Tuning a minibinder against a DUF29 protein

An arginine sits in a helix near the start of the target chain, its long side chain ending in a positive charge that can form both salt bridges and hydrogen bonds. It belongs to a DUF29 domain-containing protein from Methylobacteriaceae, the target of this 79-residue minibinder. Every structure and outcome here is a prediction drawn from a modeled interface, and none is measured.

Target sequence: MGQDGTGRTVRTLLANLVKAALMSEDRASLLWREEAAQALASLRADPEGLTGLKIDGLWSLAVQEAEAPDLRAEEGRVSFTLPANCPFALDELGAPGFDIDEAVERVRKSAATG

Starting binder: SPRREELVREIAAALKKELGPNPLFDEAAEEVAVIPDKSFDYWKVVDDFFKFLEANGGSDEIYNATVNVSQDVIERLRQ

Predicted structure:
């Protein structure tokens, strides 16, 4: 049941949500949505591990990962300005109603038009 | 760059305060300070710092602390 670390798992969830949100076609993001879903399932299995984590730092690292130069070359990738603060509260990530597809749309809506 | 050096020095200092002395923290700061960068980005520098820690045996405890102290350091330096 254990994970390497809850902070890494939150970063993985957020990074895959951002990677998915930056693709113009949903079909091109299916693998990233699956990875996000697996990370989310891990967080739900140990929700007490979320306590004390600073989500905006994890968000910033996730954005850096999602904006890596090799990913910028992906066909169908769009360029958005992502917010400095995470569009999710930490307690939402542990809640049973957190939905990956809705989360991807929230990331897209949080992005400023360039 | 002076901004990279300032940031990584502050992160290393904060980690020593949080977790106690560890030569890995100063080593990471020294190595990251000299990475060439076309423009300064706080969280890119933090990511470079984290990558050094991962490559050199940093634990999950160190990972979580680095994220947390970096957020506090960045907020302070931006003011």
């Amino acid at each position: 049941m254990g994970q390497d670390g809850t902070g890494r798992t939150v970063r993985t969830l957020l990074a895959n949500l951002v990677k998915a949100a930056l693709m113009s076609e949903d079909r091109a993001s299916l693998l990233w949505r699956e990875e996000a879903a697996q990370a989310l399932a891990s967080l739900r299995a140990d929700p007490e591990g979320l306590t004390g984590l600073k989500i905006d730092g994890l968000w910033s690292l996730a954005v850096q990962e999602a904006e890596a130069p090799d990913l910028r070359a992906e066909e169908g990738r769009v360029s958005f300005t992502l917010p400095a603060n995470c569009p999710f509260a930490l307690d939402e990530l542990g809640a049973p109603g957190f939905d990956i597809d809705e989360a991807v749309e929230r990331v897209r809506k949080s992005a400023a038009t360039g | 760059s002076p901004r990279r050096e300032e940031l990584v020095r502050e992160i290393a200092a904060a980690l020593k305060k949080e977790l106690g002395p560890n030569p890995l923290f100063d080593e990471a700061a020294e190595e990251v300070a000299v990475i060439p960068d076309k423009s300064f980005d706080y969280w890119k520098v933090v990511d470079d710092f984290f990558k050094f820690l991962e490559a050199n045996g940093g634990s999950d405890e160190i990972y979580n602390a680095t994220v947390n102290v970096s957020q506090d350091v960045i907020e302070r330096l931006r003011q």

Each mutant is built on the running best and compared with it. The starting binder holds that role first, although it cannot be placed reliably on the target. All swaps are in the binder.

What does V46F+N68M do, in the binder's third and fourth helices? Prediction: a loss. Neither version settles into a trustworthy pose, so contacts cannot explain the result.

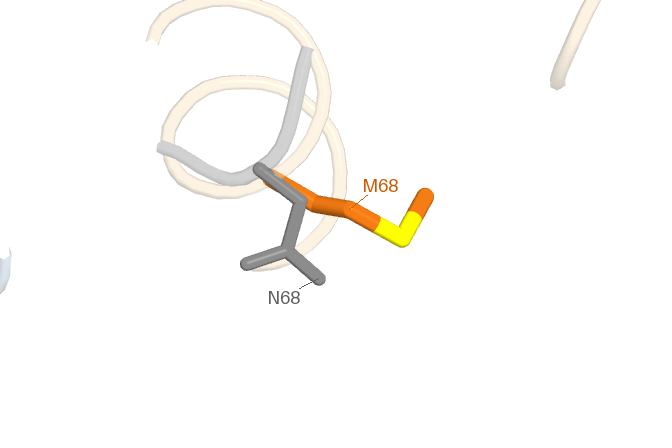
N68M, with the old binder laid onto the new pose, shows the old side chain in gray and the new in orange; target residues, blue in close-ups, are too distant to draw. Dashes in these pictures mark polar contacts in a single prediction; the text counts only contacts that most of the models share.

How does N64T fare in the fourth helix? Prediction: the swap is neutral. One small polar side chain replaces another, and the binder's placement stays uncertain.

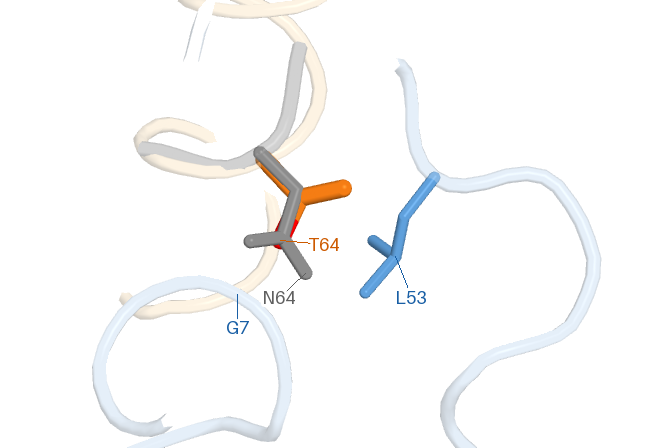
N64T beside target G7 and L53.

What about G58I, in the loop between those helices? Prediction: a large gain. The binder now has a defined pose, with the backbone of I58 hydrogen-bonded to target R8. Since glycine has the same backbone groups, isoleucine may help by restricting a flexible loop to a suitable shape. G58I joins the running best.

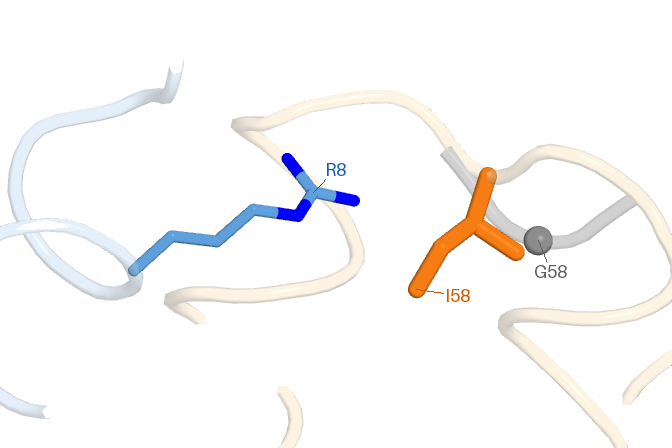
G58I with target R8.

Does R78K matter, near the binder's end? Prediction: essentially no change. Neither positive side chain keeps in touch with the target, and R78 stays.

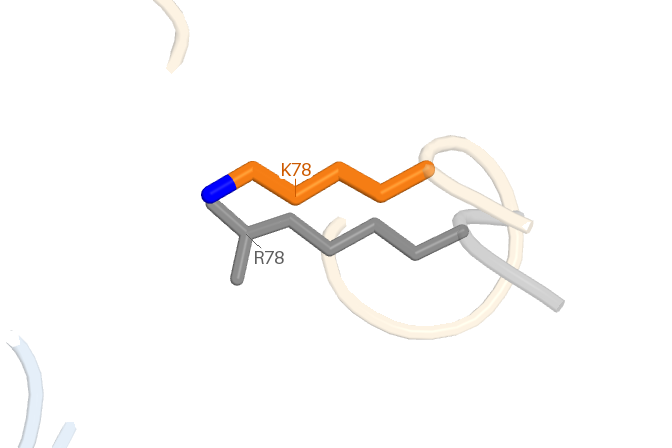
R78K, with no target residue near enough to draw.

What follows from D72S in the fourth helix? Prediction: the swap is deleterious. Binder D72 rests against target K54 and forms a salt bridge with it. Serine only grazes that lysine, and the missing charge pair is a likely cause.

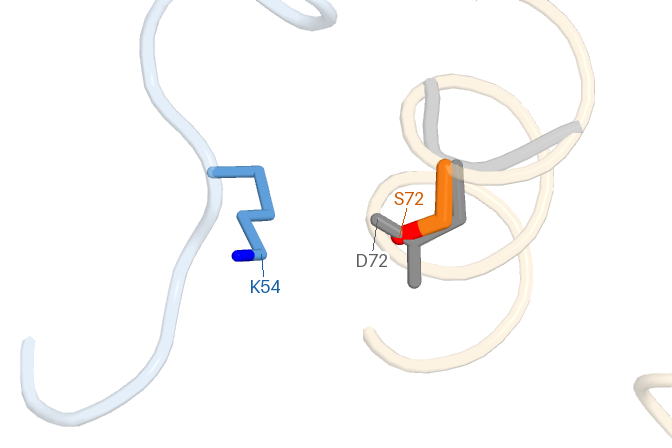
D72S next to target K54.

How does the same helix take Y63R? Prediction: a large loss. Binder Y63 lies against target G7 and R8 and hydrogen-bonds to R11, whereas the mutant has no dependable pose. The swap removes an aromatic ring and puts a positive charge near target arginines that probably repel it.

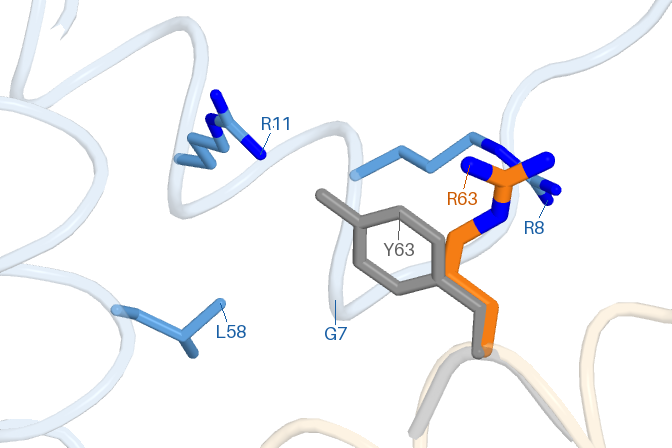
Y63R laid onto the earlier pose, with target G7, R8, R11 and L58.

What happens when I74V trims a side chain by one carbon? Prediction: a gain. Neither residue makes lasting contact with the target, but binder Q71 acquires a hydrogen bond to the backbone of target D56. The effect looks indirect, perhaps a shift in how the fourth helix sits. I74V is carried forward.

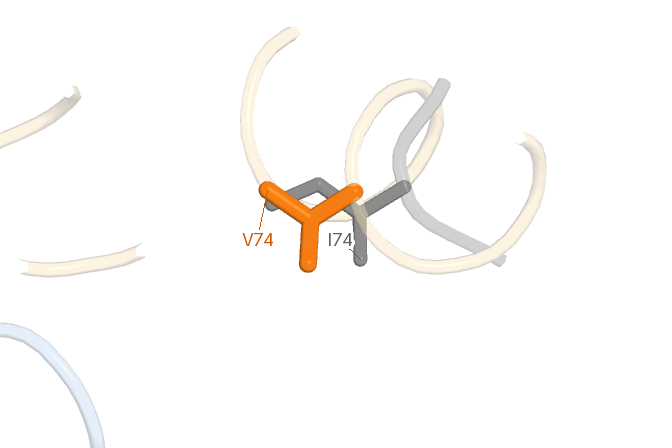
I74V, with no target residue in drawing range.

Where does D60L+D72N land? Prediction: the pair is strongly deleterious. In the running best, binder D60 touches target D4 and G5, hydrogen-bonds to the G5 backbone and forms a salt bridge with R8, while binder D72 pairs with target K54. The mutant cannot be placed reliably, plausibly because both negative charges are gone, though their shares cannot be separated.

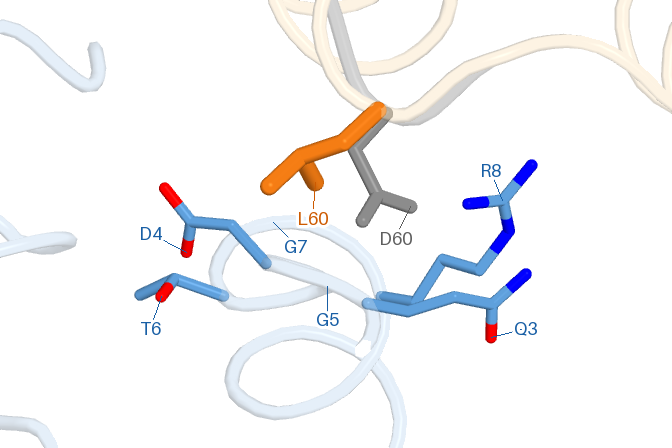
D60L laid onto the earlier pose, along target Q3 through R8.

What comes of K44M+N68D? Prediction: a large loss. Binder position 44 touches target Q64 either way. Binder D68 gains a salt bridge with target K54 but gives up the hydrogen bonds from N68 to the backbone of target G52 and K54. Although binder V67 now meets target G57, binder D60, Y63 and N64 lose contacts with target G5 and G7. The new charge pair apparently cannot offset these losses, but either swap could be responsible.

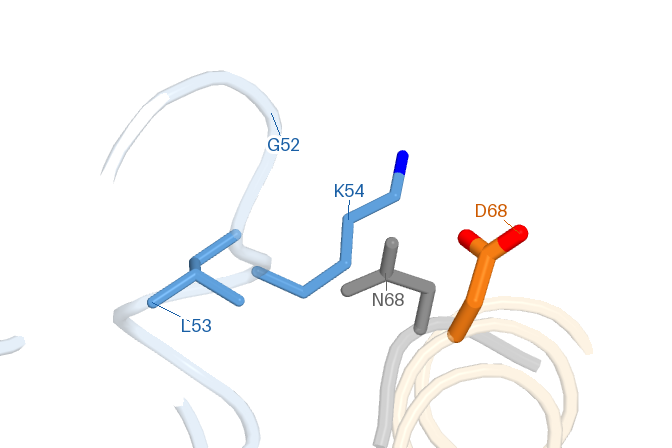
N68D with target G52, L53 and K54.

How does W43T+Q71E compare? Prediction: this mutant is strongly deleterious. Binder W43 covers target G57, S60 and L61, while the smaller threonine meets S60 and Q64, and binder K44 stops resting on Q64. Binder E71 keeps the packing of Q71 but loses its hydrogen bonds to the backbone of target D56 and G57, and brings a negative charge near D56. Reduced coverage and repulsion may both contribute.

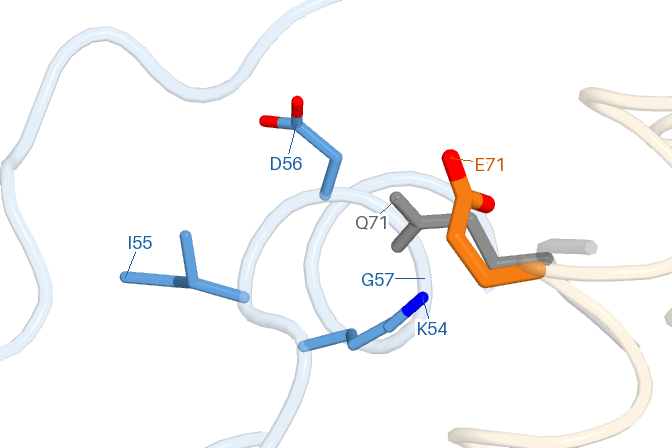
Q71E beside target K54 through G57.

What is the effect of D48E+R78K, which preserves both charges? Prediction: the pair is beneficial. Neither position steadily contacts the target, before or after. Elsewhere, binder V67 gains contact with target L53 and binder K44 loses its packing against target Q64, which offers no clear explanation. The earlier neutral result for R78K hints at a role for D48E, but it came from a different background. Both swaps enter the running best.

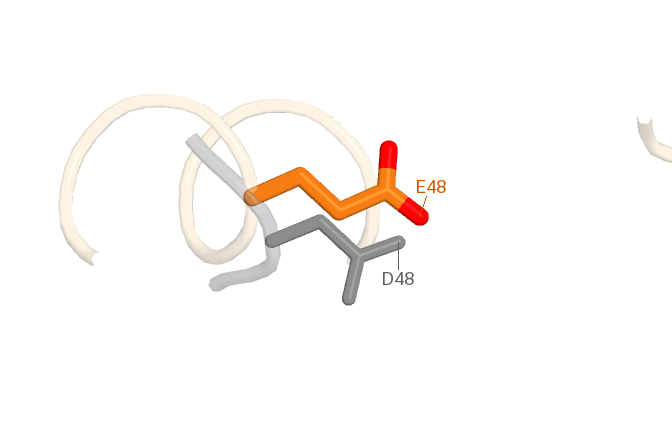
D48E, with the target too far away to draw.

What does Q71D do by itself? Prediction: a large loss. The shorter aspartate still touches target K54 and bonds to the G57 backbone, but loses both packing and hydrogen bonding with D56. Binder D47, V67 and D72 also lose packing against target L61, L53 and K54, respectively. This spot seems to suit glutamine's reach and its neutral amide, which can donate hydrogen bonds.

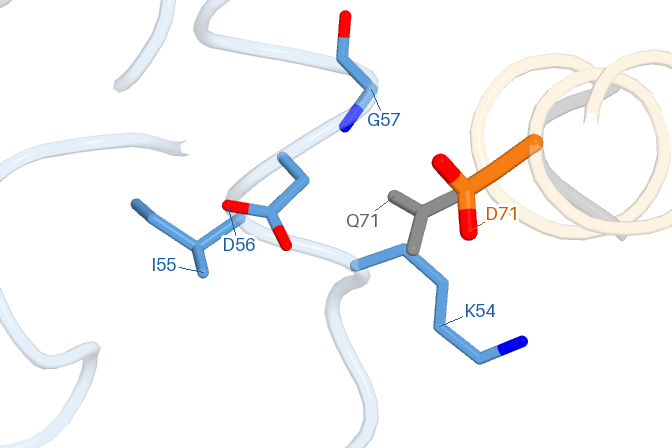
Q71D with target K54, I55, D56 and G57.

How does Y63R+D72Q turn out? Prediction: the combination is strongly deleterious. It removes the tyrosine that meets target G7, R8 and R11 and the acid that pairs with target K54, leaving the pose uncertain. Y63R alone had a similar effect earlier, so it may be enough to account for this.

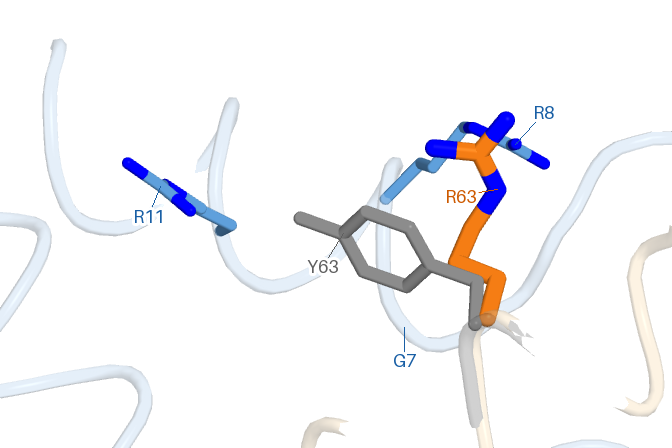
Y63R overlaid on the earlier pose, near target G7, R8 and R11.

And N68Y+Q71N? Prediction: a large loss. Both new side chains touch target K54, but the hydrogen bonds from these positions to the backbone of target G52, K54, D56 and G57 disappear. Binder K44 and N64 also lose hydrogen bonds, and binder D47 leaves target L61. Packing alone seems a poor substitute for well-placed amides, although neither swap is isolated.

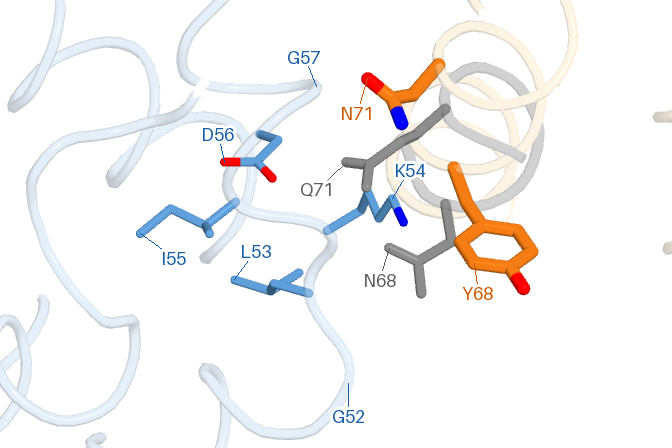
N68Y+Q71N along target G52 through G57.

What does the nonpolar swap D72I bring? Prediction: a loss. Isoleucine still leans on target K54 but cannot form the salt bridge, and binder V67 parts from target L53. Together with D72S, this suggests that charge matters here beyond simple contact.

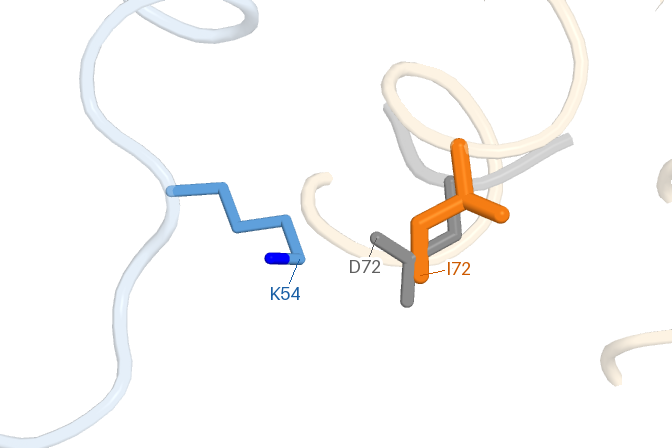
D72I beside target K54.

What results from I58W+Y63D? Prediction: these swaps are strongly deleterious. The running best holds target R8 through the I58 backbone and the Y63 ring, while the mutant has no reliable placement. An acid might seem to suit the nearby arginines, but losing the ring, crowding the loop with tryptophan, or both may outweigh any attraction.

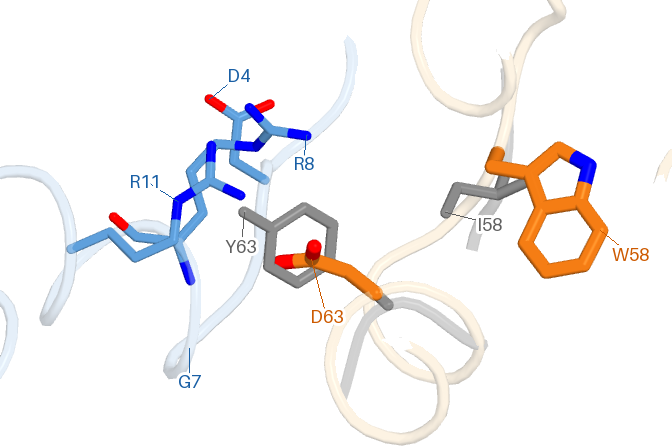
I58W+Y63D with target D4, G7, R8 and R11.

The best design overall is D48E+G58I+I74V+R78K, a large predicted gain over the start with a confidently modeled interface.

Final binder: SPRREELVREIAAALKKELGPNPLFDEAAEEVAVIPDKSFDYWKVVDEFFKFLEANGISDEIYNATVNVSQDVVERLKQ

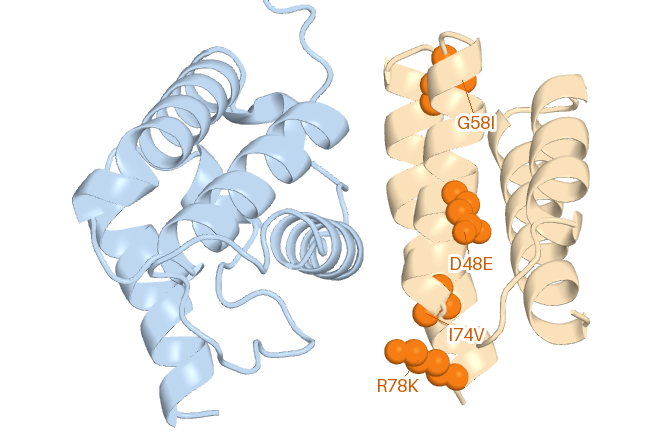
The final complex, with the target in pale blue, the binder in pale orange and the side chains of D48E+G58I+I74V+R78K as orange spheres.

Around target R8 and R11, the predictions favor acids and an aromatic ring. Binder E54 and D60 pair with R8, binder D47 pairs with R11, and binder Y63 touches both. Along target G52 to G57, they favor neutral amides that reach the backbone, binder N68 and Q71, with an acid at binder position 72 for target K54. Binder W43, F50 and V67 supply nonpolar packing around target L53, L58 and L61. Among these positions, single swaps support Y63, Q71 and D72, while the rest rely on paired swaps or modeled contacts alone.

The predictions also favor isoleucine over glycine at binder position 58 and valine over isoleucine at 74, probably for their effects on the binder's shape. They argue against arginine at 63, an acid or a shorter side chain at 71, loss of the charge at 72, and changes that sacrifice hydrogen bonds to the target's backbone.